# A minibinder against a PTS sugar transporter subunit IIA

The target is subunit IIA of a PTS sugar transporter from Globicatella, or possibly one domain of it.

Target sequence: MIGIVVTGHGEFADGIYKSFEMIAGHADNVSIVRFEDGMDLNEFHHKLNEVFTKYSNQYKGVLVLTDLLGGTPFNTSMVISQEFERVRVLTGTNLSMMIEGQLLSKVEDNVDKLANQIVEVGRLAVSFPEIIFDTDEEKVEEGI

The site combines a helical surface, including target L41, N42, H45, N75, M78, V79 and Q82, with a loop running through target L69, G70 and G71. The binder has 79 residues and meets it mainly through β-strands.

Starting binder: MIISLELEVKGKEFPATLWIYDEGKHFLIRISVEEEQKHLADDLVEKAEEYVKEEFGNVELLEPMLSGNFLFVFFKLKN

Folding the sequences together gives this model.
């Protein structure tokens, strides 16, 4: 089993988890950590380090879902992950990643494999659906 | 602490941001790099290390990474 940490700006992690919980129910292997406006950077680092340490001892790996590539939640998670063998950090988290990530985390022990799977899930969930037009009836008028 | 800076490599300036953790014991420099400039990554890592050494003292360079339009360079203060 893999532990999941969701972290982002303001209420991002809260919103992702509450939407997930509405759909899939409570999950014991998920923790959220907010990066709040005005929060001391060392306080945020300490909070993340506590969760990464706890989950690294409890689970076979830790998957960290962050909101924004290069933002403070991502950057801080990456800095801390340097001290752990099986902590992996993703960015650009959407609700599909949270839902499939938690589902697969219960049966997957390889955090690298899980991370790669969930990146693909996230990318496939983002689309601009194509409108299909019916053009058959007006295509060809016979000779004239 | 978060600090905005610019790094100069081969006559070009690169916007960068420095994250300072644990009262200067851990550092991350995030450098904005466009696709055609990614071949300068090694030079930028070297320049980032020079900056951190000058400002904060002796550091250990950790594994850098490229993702999106960013180069991330990690350091740990020695001692």
């Amino acid at each position: 089993m893999i532990g999941i940490v969701v972290t982002g700006h303001g209420e991002f992690a809260d919103g992702i988890y509450k939407s997930f919980e509405m759909i899939a129910g409570h999950a014991d292997n998920v923790s959220i950590v907010r990066f709040e406006d005005g929060m001391d950077l060392n306080e945020f680092h300490h909070k993340l380090n506590e969760v990464f340490t706890k989950y690294s001892n409890q689970y076979k790996g830790v998957l960290v879902l962050t909101d924004l590539l290069g933002g403070t939640p991502f950057n801080t998670s990456m800095v801390i992950s340097q001290e752990f063998e099986r902590v992996r950090v993703l960015t650009g988290t959407n609700l599909s990643m949270m839902i499939e990530g938690q589902l697969l985390s219960k049966v997957e022990d390889n955090v690298d494999k899980l991370a790669n799977q969930i990146v693909e899930v996230g990318r496939l969930a983002v689309s601009f659906p194509e409108i299909i037009f019916d053009t058959d009836e007006e295509k060809v008028e016979e000779g004239i | 602490m978060i600090i905005s800076l610019e790094l100069e490599v081969k006559g070009k300036e690169f916007p960068a941001t420095l994250w300072i953790y644990d009262e200067g014991k851990h550092f991350l420099i995030r450098i904005s790099v466009e696709e055609e400039q990614k071949h300068l990554a090694d030079d930028l890592v070297e320049k980032a290390e020079e900056y951190v050494k000058e400002e904060f003292g002796n550091v250990e360079l950790l594994e850098p990474m490229l993702s999106g339009n960013f180069l991330f360079v990690f350091f740990k203060l020695k001692n």

All structures and outcomes here are computed, and none is measured. Each round makes two binder mutations in the reference, meaning the best design so far.

Round 1. D22Q and F74Y alter the starting design, where binder D22 makes a backbone hydrogen bond with target N42 and binder F74 rests on target M78 and V79. The variant is predicted to bind far worse, with no reliable pose. A hydroxyl may suit this nonpolar patch poorly, though the loop mutation could equally be responsible.

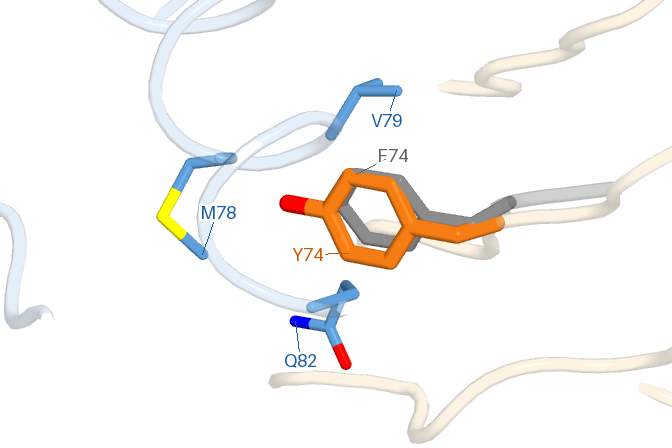
F74Y beside target M78, V79 and Q82, with the old side chain gray, the new one orange and target residues blue. In every panel, a dashed line is a polar contact in that particular model; the text follows the consensus of the predictions, so the two can differ.

Round 2. S67W enlarges a residue that grazes target L69, and F72S removes a ring lying against target L69, G70 and F74. Predicted binding is much worse, and the binder finds no dependable placement. Serine probably leaves a hollow, while tryptophan may crowd the target loop.

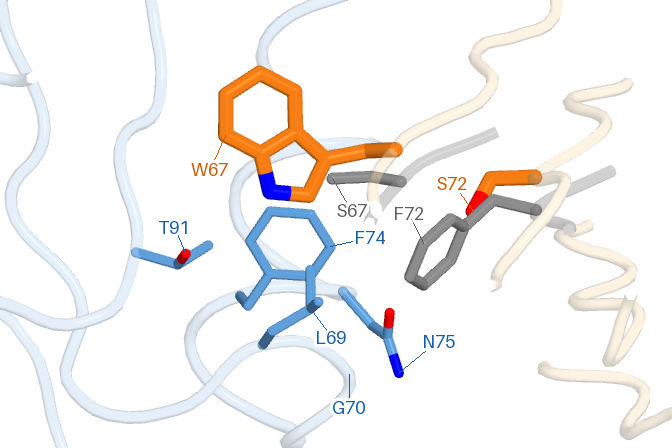
F72S and S67W near target L69, G70 and F74.

Round 3. Y21L replaces a tyrosine that touches target L41, H45, T76 and V79 and hydrogen-bonds to T76. F74I replaces the ring on target M78 and V79. This design is predicted to bind better and becomes the reference. Binder L21 keeps L41 and V79, while I74 keeps its partners and adds target Q82. Binder I2 now meets target L41, D22 meets target H45, and E23 forms a backbone hydrogen bond with target N42. Binder W19 loses target L41, and M65 loses target F74. Smaller aliphatic side chains may let the binder settle more snugly, although neither mutation can be credited alone.

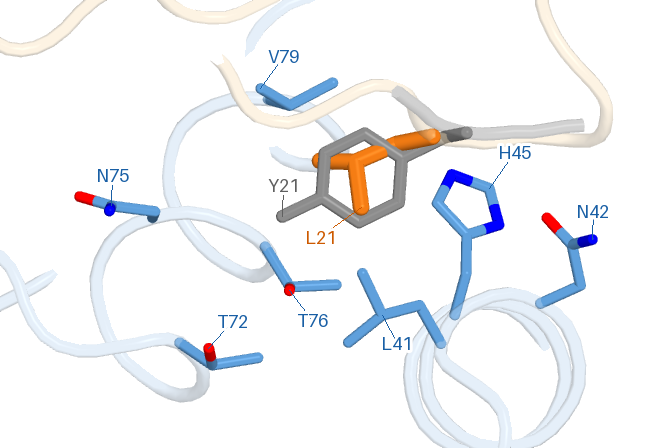
Y21L among target L41, H45, T76 and V79.

Round 4. I2N changes a residue lying on target L41. E23D shortens one that bonds through the backbone to target N42 and also hydrogen-bonds to target H46. The pair is predicted to bind far worse, and no trustworthy pose emerges. Asparagine offers leucine little nonpolar surface, and aspartate may fall short of the histidine.

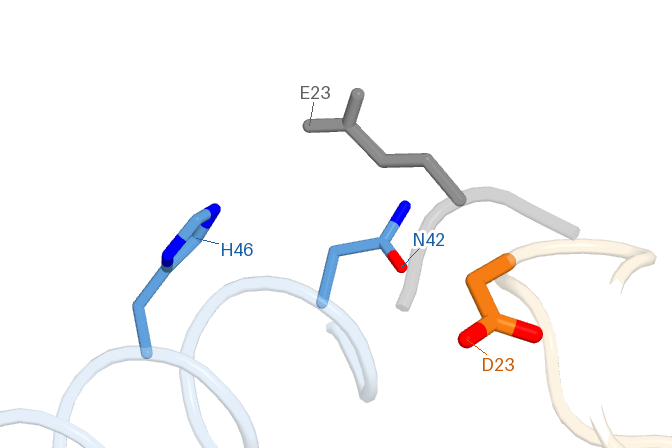
E23D beside target N42 and H46.

Round 5. H26K changes a residue against target V79, and F56Y a helix residue with no lasting target contact. The result is predicted to bind better, so both are carried into a new reference. Binder K26 still touches V79, and Y56 stays off the interface. Lysine may complement nearby target E83, but no such salt bridge is established, and the contacts leave the gain unexplained.

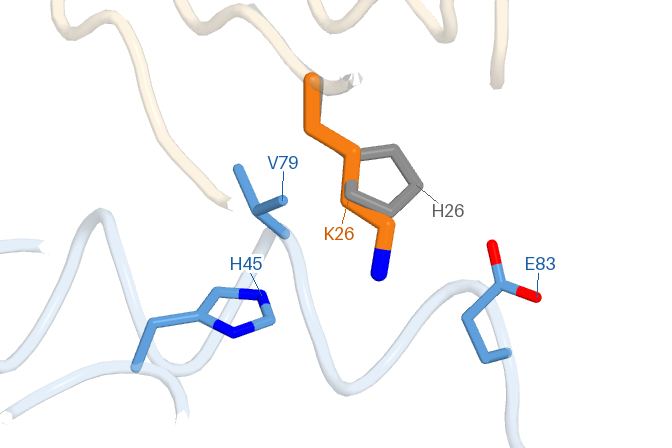
H26K near target H45, V79 and E83.

Round 6. E55N alters a helix residue without steady target contact, and E63K one that brushes target Q82. The variant is predicted to bind about as well as the reference, which is retained. Contacts at both positions are unchanged, suggesting that these peripheral charges matter little.

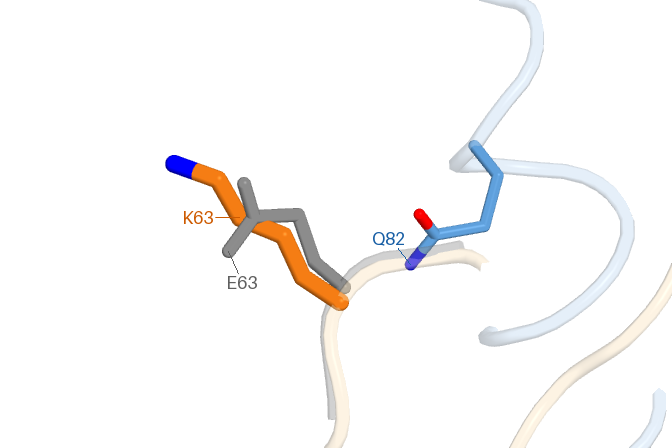
E63K beside target Q82.

Round 7. D22S changes the loop residue beside target N42 and H45, and F72H the ring on target L69, G70 and F74. The design is predicted to bind much worse and has no credible pose. Histidine is smaller and more polar than phenylalanine, so it may cover this patch poorly.

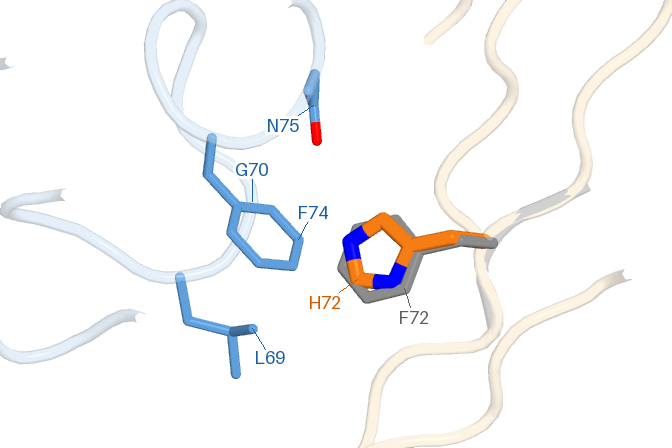
F72H, overlaid on the reference pose, with target L69, G70 and F74.

Round 8. L28Y replaces a leucine on target N75 and V79, while I74F restores the original ring against target M78, V79 and Q82. Predicted binding is far worse, with the placement unresolved. Two bulky rings around target V79 plausibly hold the surfaces apart.

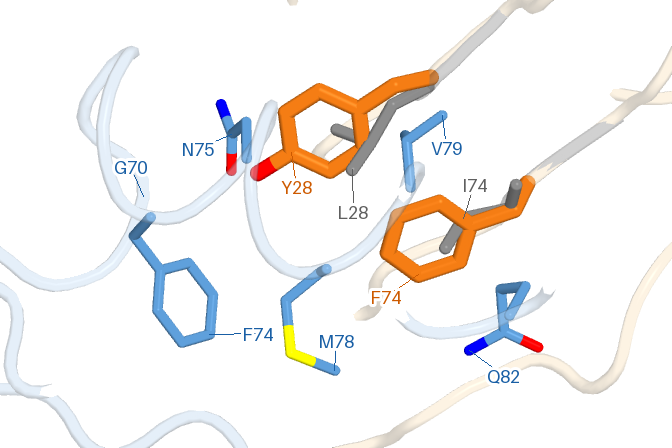
I74F and L28Y, overlaid on the reference pose, around target N75, M78 and V79.

Round 9. E23T alters a neighbor of target N42, and F72Y adds a hydroxyl to the ring against target L69, G70 and F74. This variant is predicted to bind far worse and lacks a reliable pose. The hydroxyl may be buried without a partner, or branched threonine may distort the binder loop.

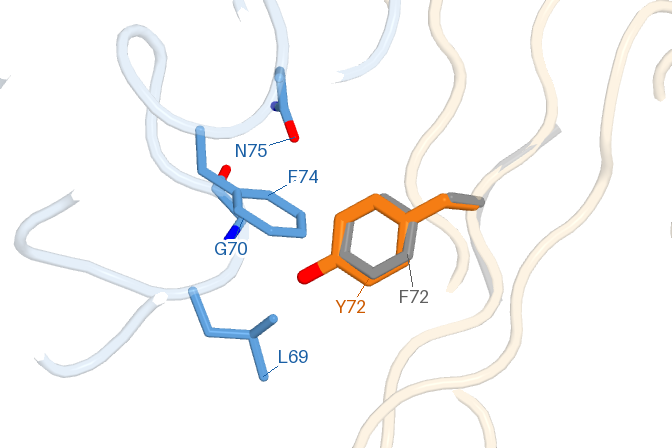
F72Y, overlaid on the reference pose, with target L69, G70 and F74.

Round 10. M1F changes a residue only just reaching target L41, and L62Q one resting on target Q82. Much worse binding is predicted, and no placement is convincing. These modest contacts hardly explain the loss; leucine might also support the binder's own fold.

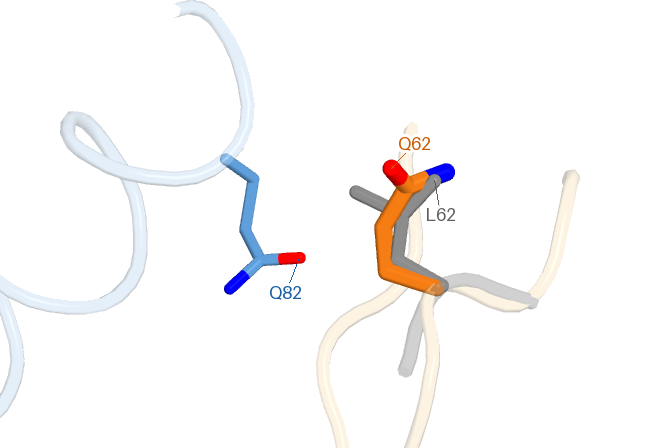
L62Q, overlaid on the reference pose, beside target Q82.

Round 11. K26F and L28Y put rings at positions touching target V79, the latter also touching target N75. The design is predicted to bind far worse, without a dependable pose. Crowding is again plausible, and L28Y, shared with round 8, is a suspect.

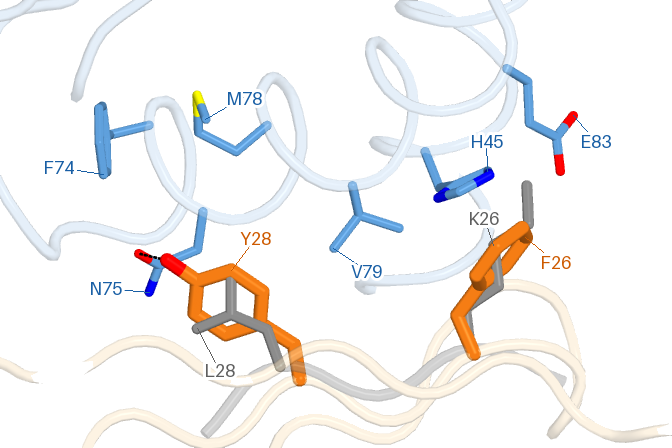
L28Y and K26F near target N75, M78 and V79.

Round 12. I2D changes the contact with target L41, and R30H replaces an arginine hydrogen-bonded to the backbone of target G70. The pair is predicted to bind much worse. Binder D2 loses steady contact, and H30 touches G70 without the bond, probably for lack of reach. Binder W19 and D22 also lose their hydrogen bonds to target T72 and N42, and I74 leaves target M78, suggesting a wider loosening.

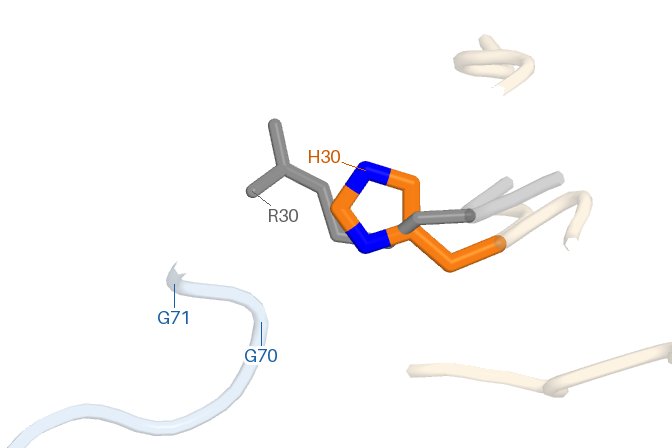
R30H beside target G70 and G71.

Round 13. W19N removes an indole that hydrogen-bonds to target T72 and lies on target N75. L21V shortens the contact with target L41 and V79. Predicted binding is far worse, and the pose is uncertain. Shrinking both side chains likely leaves the interface underfilled.

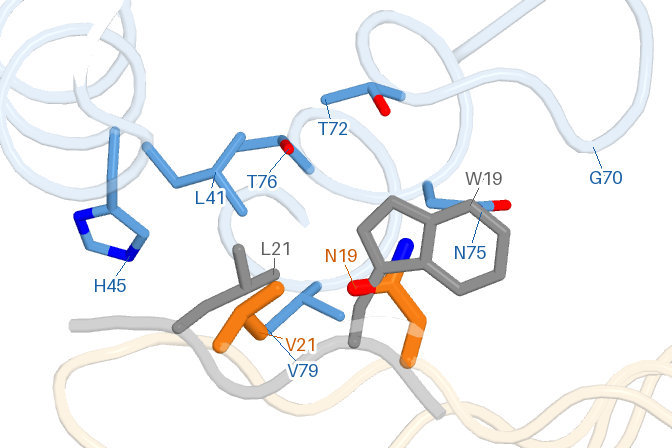
L21V and W19N near target L41, T72, N75 and V79.

Round 14. D22E lengthens the residue beside target N42 and H45, and L28E puts a charge against target N75 and V79. The variant is predicted to bind far worse, with no credible placement. Burying a carboxylate beside valine is probably costly; with the tyrosine results, this suggests that position 28 prefers a compact nonpolar group.

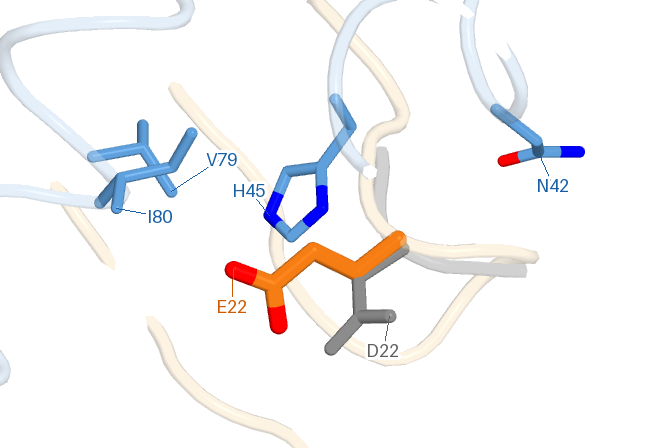
D22E, overlaid on the reference pose, near target N42 and H45.

Round 15. L62G removes the side chain on target Q82, and F72K replaces the ring on target L69, G70 and F74. The design is predicted to bind much worse and adopts no reliable pose. Lysine brings charge to a nonpolar patch, and glycine may slacken the binder loop.

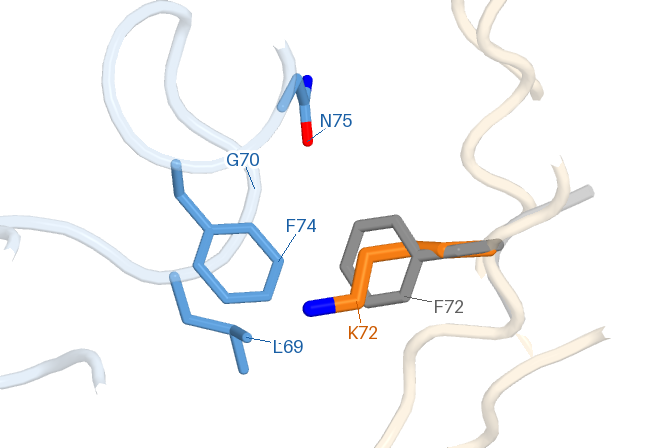
F72K, overlaid on the reference pose, with target L69, G70 and F74.

Round 16. D22Q, beside target N42 and H45, is combined with F72H, against target L69, G70 and F74. Far worse binding is predicted, again without a trustworthy pose. Glutamine at 22 does no more to rescue the design than serine does in round 7, which leaves both positions under suspicion.

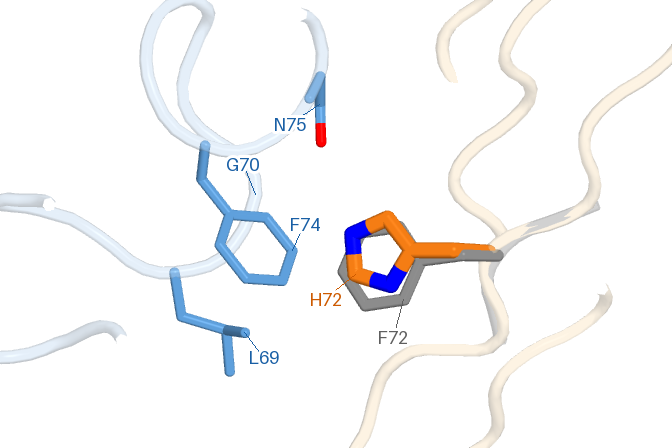
F72H, overlaid on the reference pose, near target L69, G70, F74 and N75.

Round 17. L21V shortens the residue on target L41 and V79, and L62R lengthens the one on target Q82. This pair is predicted to bind far worse. Binder V21 touches target L41 and H45 but loses V79, while R62 retains Q82 and hydrogen-bonds to its backbone. The added bond apparently cannot offset the loss of the leucines.

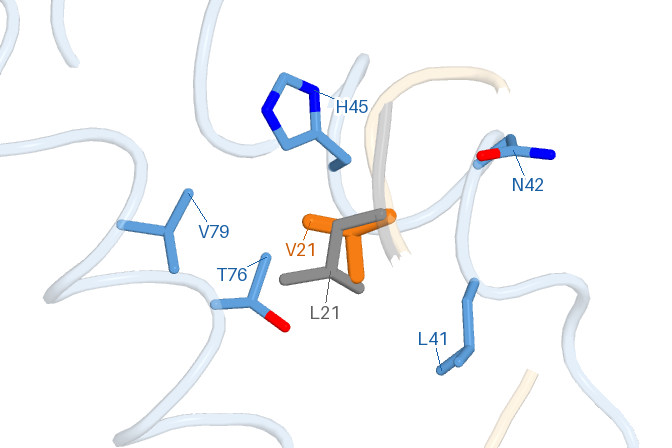
L21V among target L41, H45 and V79.

Round 18. I20R changes a residue that skims target L41, and D22N neutralizes the one beside target N42 and H45. The variant is predicted to bind much worse, with its placement unresolved. Arginine may disturb the binder's fold, or the aspartate's charge may help shape its loop.

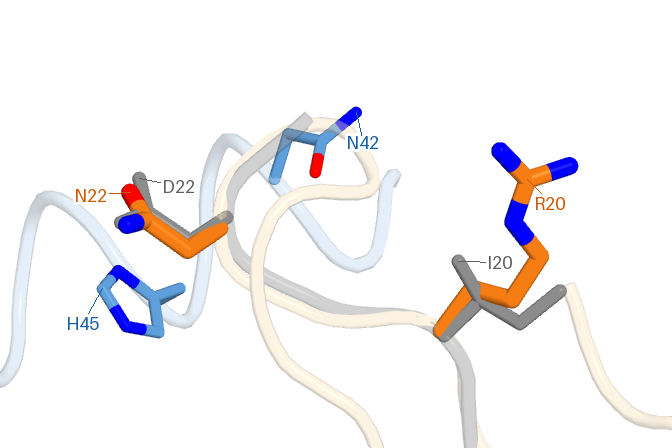
D22N and I20R, overlaid on the reference pose, near target N42 and H45.

Round 19. W19F replaces the indole on target T72 and N75, and E63R changes a marginal neighbor of target Q82. Predicted binding is far worse. Binder F19 keeps N75 but loses the hydrogen bond to T72, while R63 gains a backbone hydrogen bond with Q82. Since lysine at 63 is tolerated in round 6, the missing indole is the likelier cause.

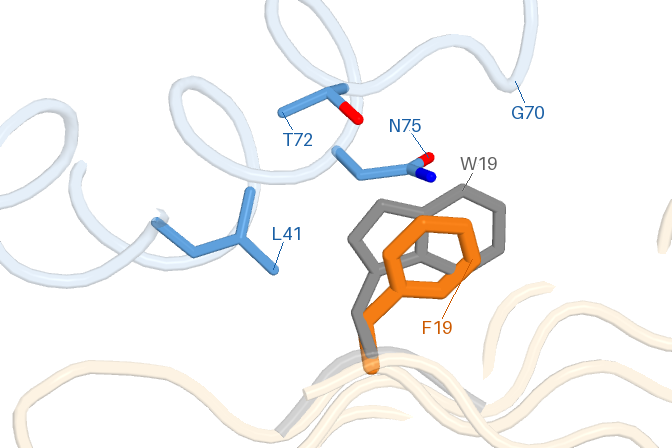
W19F near target T72 and N75.

The best design comes from round 5 and carries Y21L, H26K, F56Y and F74I. It is predicted to bind far better than the start, with a confidently modelled interface.

Final binder: MIISLELEVKGKEFPATLWILDEGKKFLIRISVEEEQKHLADDLVEKAEEYVKEEYGNVELLEPMLSGNFLFVIFKLKN

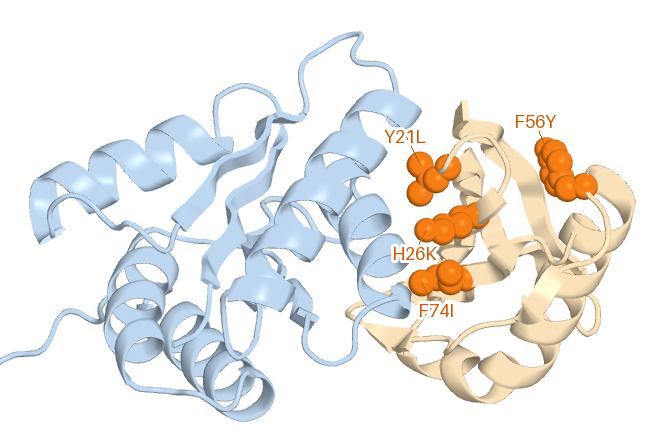
The final complex, with the target pale blue, the binder pale orange and side chains that differ from the start as orange spheres.

The predictions favor aliphatic side chains over the target helices: binder I2 and L21 on target L41, and L21, L28 and I74 around target V79. Binder M65 and L62 extend this cover to target M78 and Q82, with K26 beside V79. On the target loop they favor phenylalanine, with binder F70 on L69 and F72 across L69, G70 and target F74.

The favored polar anchors are binder W19 to target T72, R30 to the backbone of target G70, and the D22–E23 loop to target N42. Because mutations come in pairs, each individual preference remains an inference. The predictions argue against extra bulk or charge at 28, polar replacements at 2 and 72, shrinking W19 or L21, altering D22 or E23, and trading these contacts for a peripheral hydrogen bond.